Nanobody mutations against an Ignisphaera lipoate–protein ligase

Target, lipoate–protein ligase from Ignisphaera: MAIQLERTIRARGGKTVTIYMKISNCRILDIAITGDFFSYPEDAIERLERALALCASIACIELAIDTISRSAHLLGVEWEELKQYLVDMFRLGCQ

Starting nanobody, numbered sequentially along the chain: QVQLVESGGGVVQAGGSLRLSCAASGSLFGVRAMAWYRQAPGNVRRLVAAILFRFGGTNYEDSVRGRFTISRDNAENTVSLQMNSLKPEDTAIYYCNVAKYSSLSSGGADSWGQGTQVTVSS

Backbone model:
Amino acid sequence: MAIQLERTIRARGGKTVTIYMKISNCRILDIAITGDFFSYPEDAIERLERALALCASIACIELAIDTISRSAHLLGVEWEELKQYLVDMFRLGCQ
Amino acid sequence: QVQLVESGGGVVQAGGSLRLSCAASGSLFGVRAMAWYRQAPGNVRRLVAAILFRFGGTNYEDSVRGRFTISRDNAENTVSLQMNSLKPEDTAIYYCNVAKYSSLSSGGADSWGQGTQVTVSS
């Protein structure tokens, strides 16, 4: 059975980030990350979402973040805090 | 190209309610959300509420959470904003736009509509 998780977070830059994660048997089946932050390139989070939708481990999540962050900049949320939120949600859904 | 028409604004007493409507025409290809923004005099336009096409999820600015409700009618490509318990600080021009990216702040259409004025008297 899949579990749907939602977390709304006030990032340190004062922006609101909402993460939706569908997870089953420790595998991310679907994910959406949205908020009033800014990203450059504009599609960076969409690329991250695609990479995360295949993840079945924390290491996969960390690699996805590390890969996208090398070529993208966020304003209003930091890559490290986004990574931590995703890992925390994954741990919760994997239990 | 997406064209957006806002309606439903007006003058209302504090504590009152209004319902805004946004009609979208044109193609929604690649759009991930529809959203309401507002701009008070002397301020920048900022996100108020968004409704995502996926997950059925919503996003609200902290100051309106619990008072405003965004909803979508897929058959009409219409998004509504039900505004309850209105306060004078909600006074602004309200704009609707689409979002093609996860960053909801910028809007997605090349141009904004004229907006609809909401004025809340104390």
């Amino acid at each position: 059975m899949a579990i749907q998780l939602e977390r709304t977070i006030r990032a340190r830059g004062g922006k609101t980030v909402t993460i939706y994660m569908k997870i089953s048997n420790c595998r991310i089946l679907d994910i959406a990350i949205t908020g009033d932050f800014f990203s450059y390139p504009e599609d960076a989070i969409e690329r991250l979402e695609r990479a995360l939708a295949l993840c079945a481990s924390i290491a996969c999540i960390e690699l996805a973040i590390d890969t996208i962050s090398r070529s993208a900049h966020l304003l209003g949320v930091e890559w490290e805090e986004l990574k931590q939120y995703l890992v925390d949600m994954f741990r919760l859904g994997c239990q | 190209q997406v064209q957006l028409v806002e309606s439903g604004g007006g003058v209302v007493q504090a504590g009152g309610s209004l319902r805004l409507s946004c009609a979208a025409s044109g193609s929604l290809f690649g759009v991930r959300a529809m959203a309401w923004y507002r701009q008070a005099p002397g301020n920048v336009r900022r996100l108020v509420a968004a409704i995502l096409f996926r997950f059925g999820g919503t996003n609200y600015e902290d100051s309106v959470r619990g008072r405003f409700t965004i909803s979508r009618d897929n058959a009409e490509n219409t998004v509504s904003l039900q505004m309850n318990s209105l306060k004078p600080e909600d006074t602004a021009i309200y704009y609707c736009n689409v979002a093609k990216y996860s960053s909801l702040s910028s809007g997605g259409a090349d141009s904004w509509g004229q907006g609809t004025q909401v004025t809340v008297s104390s």

Every structure here, like every gain, loss or tie, is a computational estimate rather than a measurement.

1. Q: What does glycine in place of Ser103 do in the nanobody's CDR3? A: Computed binding goes down, so the starting design remains the template, the best so far. Serine hydrogen-bonds to the backbone of the target's Phe37 and lies against Phe37 and Phe38. Glycine has no side chain and may loosen the loop, though the model cannot place this variant reliably.

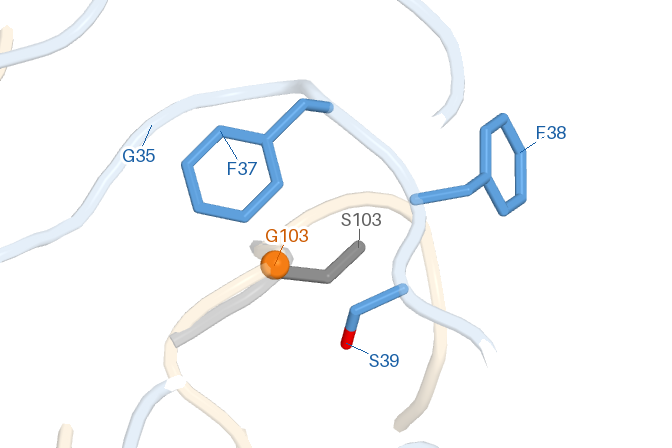
Glycine in place of Ser103 near the target's Phe37 and Phe38, with the old side chain gray, the new orange and target residues blue. In every panel, a dashed line is a polar contact in that particular model; the text goes by what most predictions agree on, which may be fewer bonds.

2. Q: How does tyrosine in place of Arg54, in CDR2, fare? A: It is a much poorer predicted binder. Arginine forms salt bridges with the target's Asp30 and Glu49 and a hydrogen bond to its Ile31 backbone. Tyrosine brings a rigid, uncharged ring that may not fit, but no dependable structure shows this.

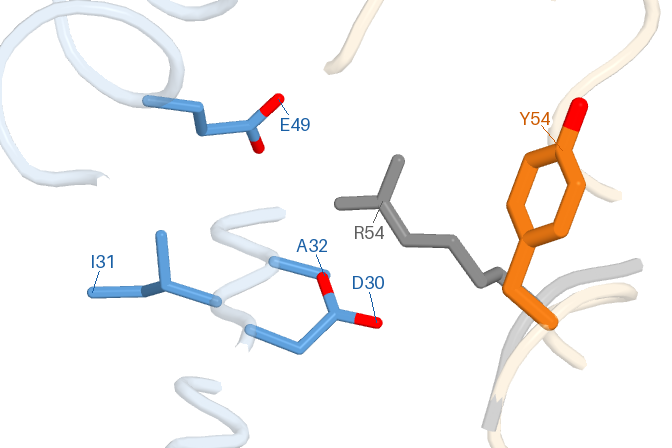
Tyrosine in place of Arg54, with the target's Asp30, Ile31 and Glu49.

3. Q: What about lysine in place of Arg32 in CDR1, alanine in place of Ser102 and asparagine in place of Ser103? A: Computed binding rises sharply, and this variant becomes the template. Lys32 keeps the salt bridges to the target's Glu46 and Glu49 and hydrogen-bonds to its Ile33 backbone, as Ser102 formerly did. Ala102 lacks the hydroxyl, yet still touches the target's Ile45 and bonds through its backbone to Gly35 and Glu46. Asn103 preserves the bond to the target's Phe37 backbone. Lysine and alanine may complement each other, but this variant cannot apportion the credit.

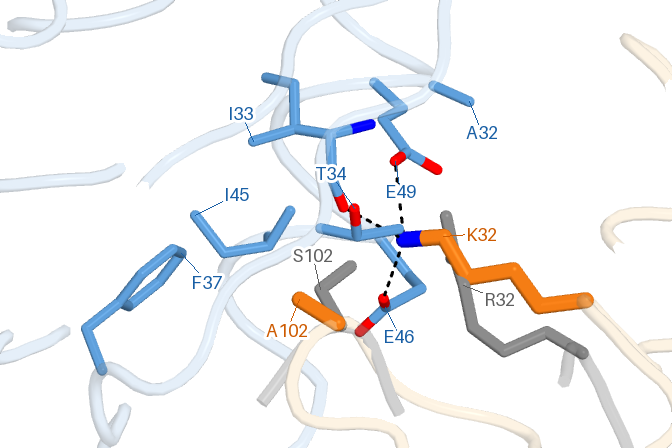
Alanine in place of Ser102 and lysine in place of Arg32, with the target's Ile33, Ile45, Glu46 and Glu49.

4. Q: What follows from asparagine in place of Leu52, in CDR2? A: By the model, the variant is far less likely to bind. Leucine rests against the target's Tyr20 and Thr34, whereas polar asparagine only grazes Thr34. The binder's Phe55 also loses the target's Met21 and Lys22, suggesting that leucine's nonpolar bulk helps seat the loop.

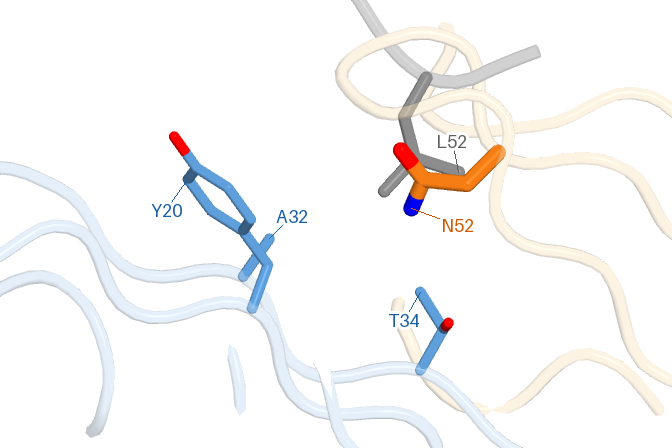
Asparagine in place of Leu52, with the target's Tyr20 and Thr34.

5. Q: And threonine in place of Leu52? A: Computed binding falls, though less steeply. Threonine likewise misses the target's Tyr20 and scarcely reaches Thr34. Its methyl group may retain some nonpolar character, but it seems too short to do leucine's job.

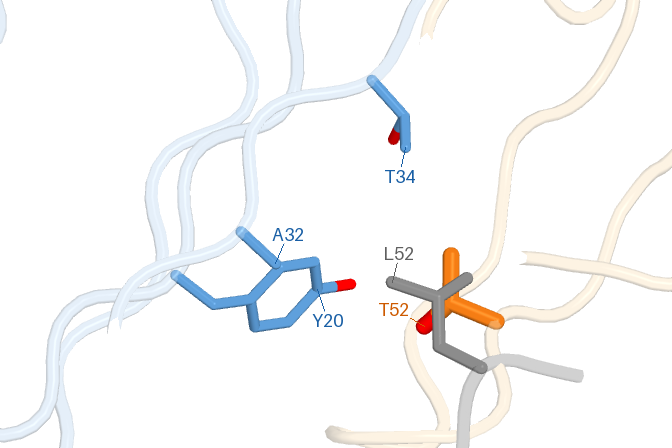
Threonine in place of Leu52, beside the target's Tyr20 and Thr34.

6. Q: What does alanine in place of Gly57, in CDR2, do? A: Computed binding is about the same, and the template stays. Glycine only brushes the target's Tyr20, while alanine's methyl group settles against it. There is apparently room for this contact, but little reward.

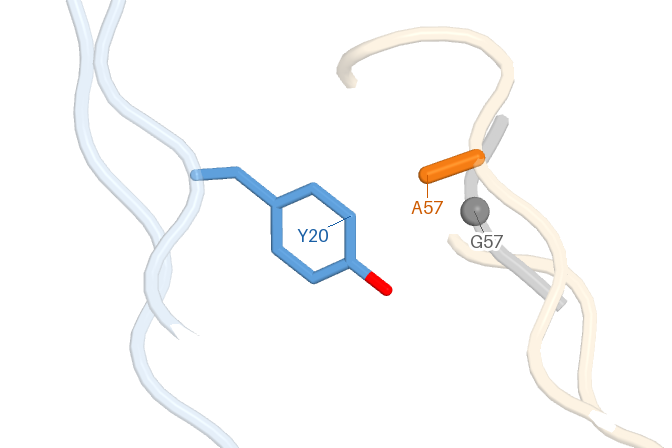
Alanine in place of Gly57, beside the target's Tyr20.

7. Q: How about serine in place of Leu52, isoleucine in place of Thr58 and histidine in place of Ala102? A: This is a far poorer predicted binder, with no trustworthy placement. Serine probably gives up leucine's hold on the target's Tyr20, and histidine may crowd its Ile45. Thr58 had little target contact to lose. No mutation can be blamed alone.

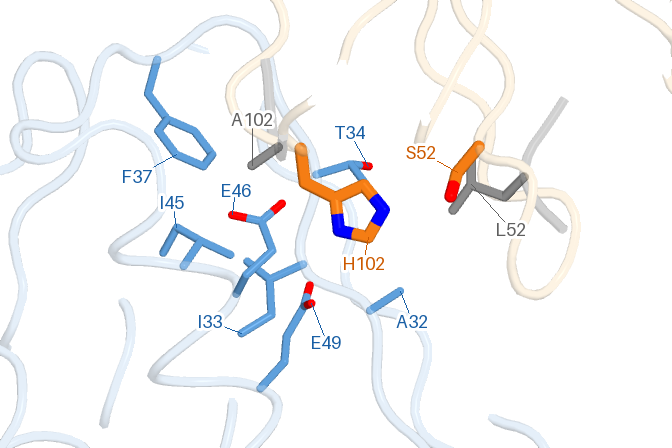
Histidine in place of Ala102 and serine in place of Leu52, with the target's Thr34, Ile45 and Glu46.

8. Q: What comes of lysine in place of Phe55, leucine in place of Ala102 and serine in place of Asn103? A: Computed binding drops steeply, and the docking is uncertain. In the template, Phe55 in CDR2 covers the target's Tyr20, Met21, Lys22, Asp30, Ile31 and Ala32. Flexible, charged lysine is unlikely to match that flat ring, and leucine may overfill alanine's space, though their effects are not separated.

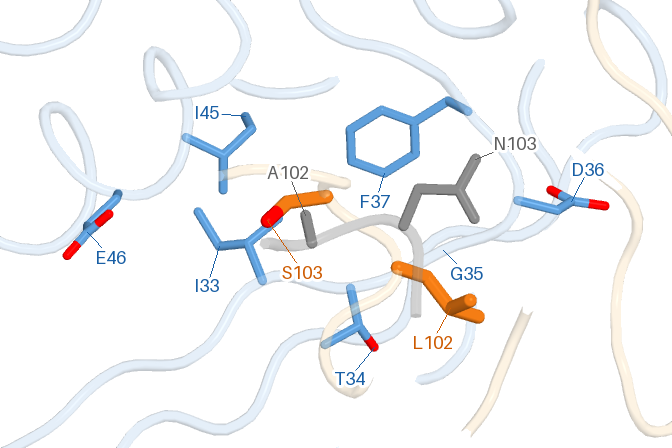
Leucine in place of Ala102 and serine in place of Asn103, with the target's Gly35, Phe37 and Ile45.

9. Q: What happens with tryptophan in place of Arg54? A: The model finds binding much less likely and cannot settle on a pose. As with tyrosine, a large ring replaces the side chain that reached the target's Asp30 and Glu49. Bulk, lost charge or both could be responsible.

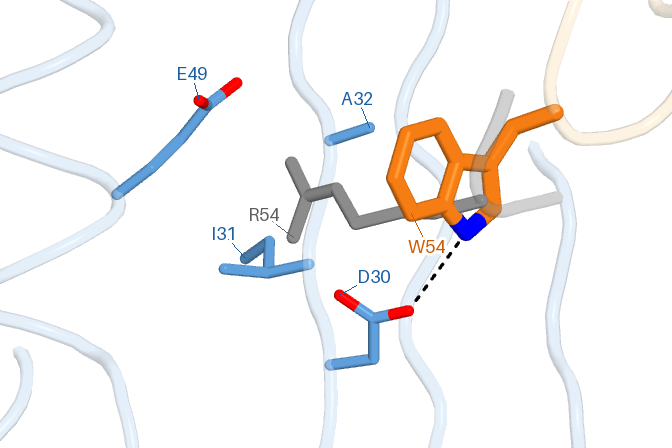
Tryptophan in place of Arg54, with the target's Asp30, Ile31 and Glu49.

10. Q: How does proline in place of Phe55 fare? A: It is a poorer predicted binder. The nanobody shifts, and proline touches the target's Glu6 and Tyr20 instead of the broad patch that phenylalanine covered. The binder's Leu52 also slips off that tyrosine. Proline's small size and constrained backbone could both contribute.

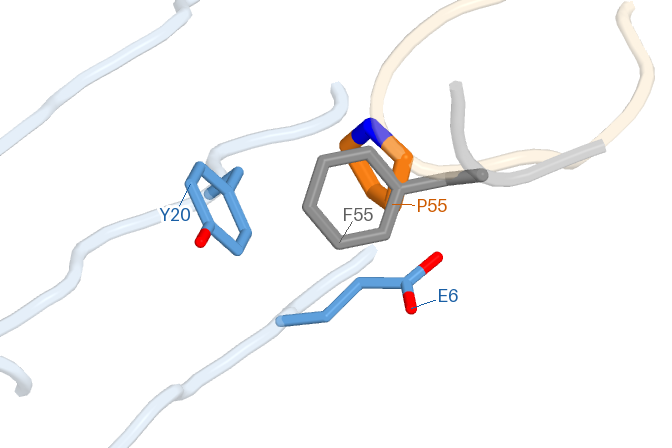
Proline in place of Phe55 near the target's Glu6 and Tyr20, with the old binder laid onto the new pose.

11. Q: What does serine in place of Asn103 do alone? A: Computed binding goes down. Serine lies against the target's Phe37 and Phe38 but lacks asparagine's bond to the Phe37 backbone. The binder's Lys32 and Arg54 also lose their bonds to the target's backbone. Since this reverses just one mutation from variant 3, asparagine appears to supply part of that gain.

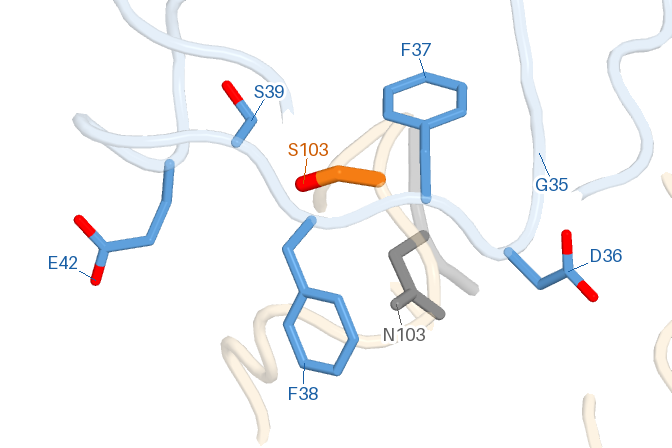
Serine in place of Asn103, with the target's Asp36, Phe37 and Phe38.

12. Q: And histidine in place of Asn103? A: The variant is a much poorer predicted binder. Histidine contacts the target's Phe37 and Glu42 without making the backbone hydrogen bond, and the binder's Lys32 loses its bond to the target's Ile33. The ring probably cannot adopt the geometry of the smaller amide.

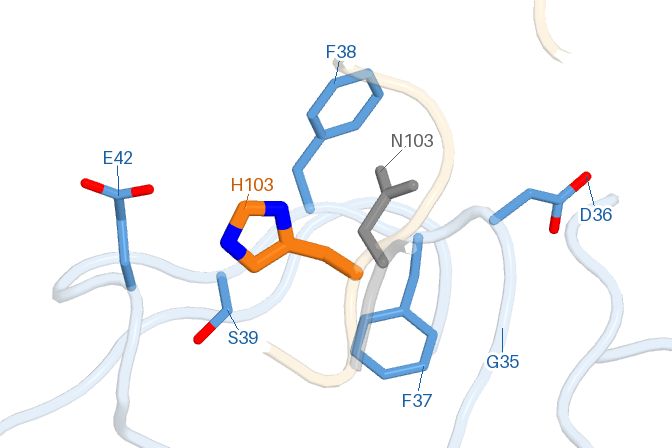
Histidine in place of Asn103, with the target's Phe37 and Glu42.

13. Q: What about asparagine in place of Arg54, tryptophan in place of Phe55 and methionine in place of Asn103? A: Computed binding falls a long way, leaving no reliable pose. The mutations remove the charge facing the target's Asp30, enlarge the ring over its Tyr20 and take away the amide beside its Phe37. Any of these could matter.

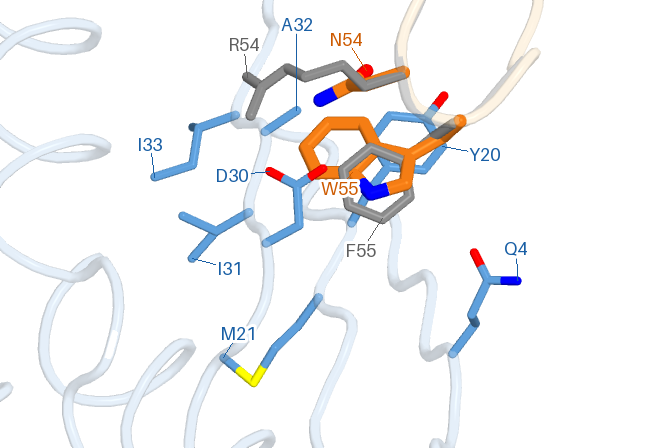
Tryptophan in place of Phe55 and asparagine in place of Arg54, laid onto the earlier pose, with the target's Tyr20, Asp30 and Ile31.

14. Q: What does isoleucine in place of Arg54 do? A: Computed binding is essentially unchanged, and the template stays. Isoleucine still touches the target's Asp30 but forms neither arginine's salt bridges nor its hydrogen bond. Positive charge therefore seems dispensable here, which points to size or shape as the trouble with tyrosine and tryptophan.

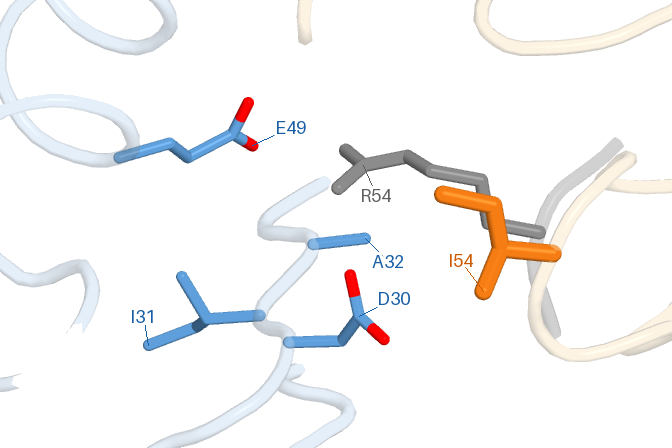
Isoleucine in place of Arg54, with the target's Asp30 and Glu49.

15. Q: What follows from lysine in place of Arg54, tyrosine in place of Ala102 and phenylalanine in place of Asn103? A: By the model, binding is far less likely, and the placement is doubtful. Lysine preserves the charge, but adjacent aromatic rings may push CDR3 away from the target's Gly35 and Phe37. The individual effects remain unknown.

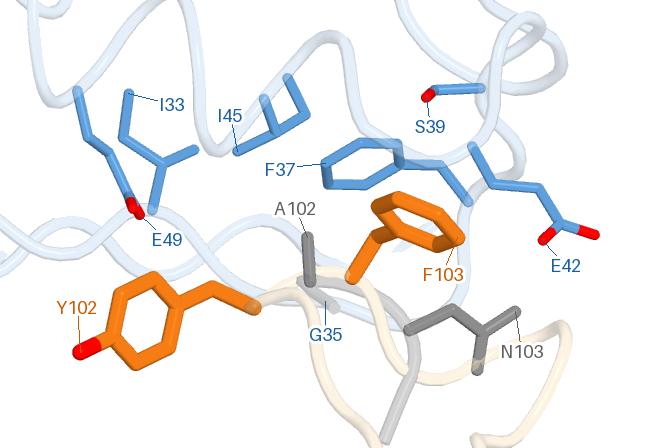
Tyrosine in place of Ala102 and phenylalanine in place of Asn103, with the target's Gly35, Phe37 and Ile45.

16. Q: How about tyrosine in place of Phe55, serine in place of Gly57 and glycine in place of Leu104? A: This is a much poorer predicted binder, without a credible pose. The binder's Gly57 and Leu104 only skimmed the target. New hydroxyls near the target's Tyr20, or a floppier CDR3, might be responsible, but the contacts do not settle it.

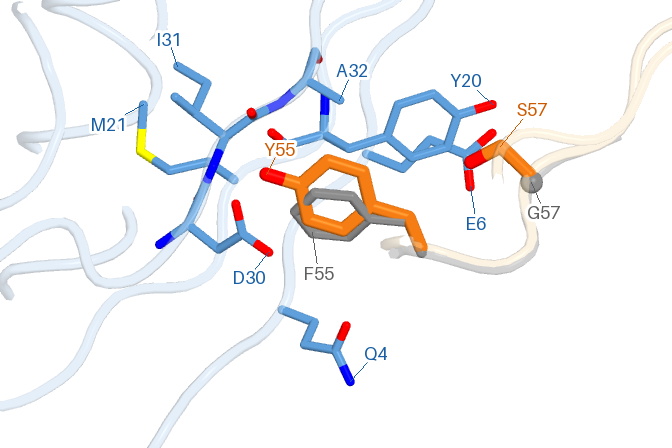
Tyrosine in place of Phe55 and serine in place of Gly57, laid onto the earlier pose, with the target's Tyr20, Met21 and Ala32.

17. Q: What does glutamate in place of Ala109, in CDR3, do? A: Computed binding goes up, making this variant the template. Neither residue touches the target consistently, so the contacts do not explain the gain. An indirect effect on the loop's shape is possible.

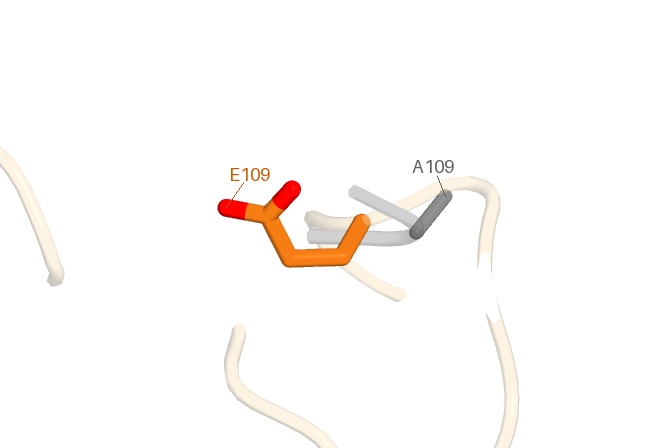
Glutamate in place of Ala109, with no target residue close enough to draw.

18. Q: What comes of isoleucine in place of Leu52, leucine in place of Phe53 and serine in place of Asn103? A: Computed binding drops sharply. Isoleucine keeps the target's Thr34 but loses Tyr20, while position 53 makes no lasting target contact either way. Serine bonds to the target's Phe37 backbone this time, but gives up asparagine's contact with Asp36. Serine already cost something alone, and the lost tyrosine contact may add to that.

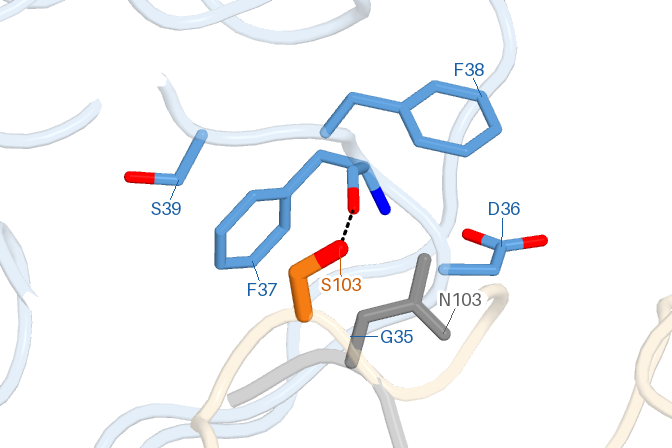
Serine in place of Asn103, with the target's Asp36, Phe37 and Phe38.

19. Q: What happens with tyrosine in place of Gly57, methionine in place of Thr58 and asparagine in place of Tyr101? A: The variant is far less likely to bind, by the model, and its position is unresolved. Asparagine removes the CDR3 ring that lay along the target's Glu42, Asp43 and Glu46, while the larger CDR2 residues may crowd its Tyr20. These causes cannot be disentangled.

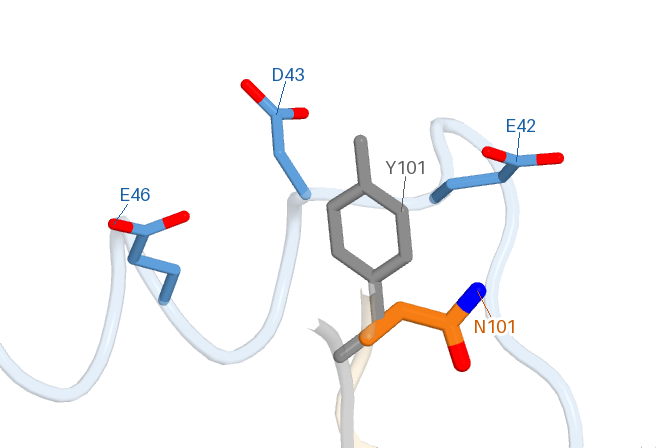
Asparagine in place of Tyr101, with the target's Glu42, Asp43 and Glu46.

The best design is variant 17, a far better predicted binder than the start, with a confidently modelled interface. It carries Lys32, Ala102, Asn103 and Glu109.

Final nanobody: QVQLVESGGGVVQAGGSLRLSCAASGSLFGVKAMAWYRQAPGNVRRLVAAILFRFGGTNYEDSVRGRFTISRDNAENTVSLQMNSLKPEDTAIYYCNVAKYANLSSGGEDSWGQGTQVTVSS

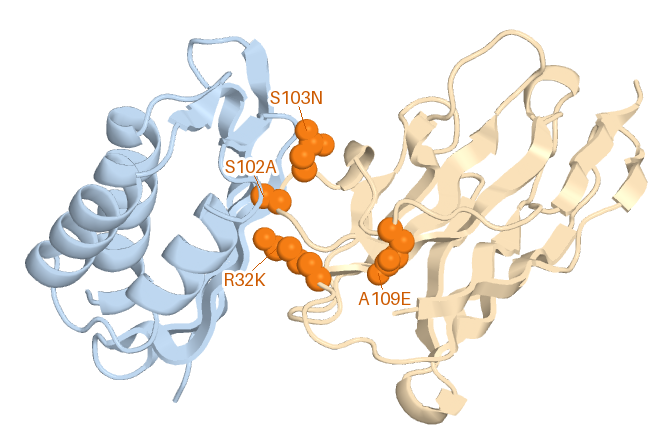
The final complex, with the target pale blue, the binder pale orange and side chains that differ from the start as orange spheres.

What does this target want from a binder? In CDR2, the predictions favor leucine at 52 against the target's Tyr20 and Thr34, and phenylalanine at 55 across the strands bearing its Tyr20 and Ile31. Binder position 54 accepts arginine or isoleucine. In CDR1, they favor lysine at 32 facing the target's Glu46 and Glu49, introduced together with a small alanine at 102 beside its Ile45. Asparagine at 103 suits the target's Phe37 backbone, and Tyr101 covers its Glu42, Asp43 and Glu46. Glutamate at 109 is favored for unclear reasons.

The predictions argue against short polar residues at binder position 52, large aromatics at 54, proline at 55, and glycine, serine or histidine at 103. Bulky residues at 102 also look risky, though they appear only alongside other mutations.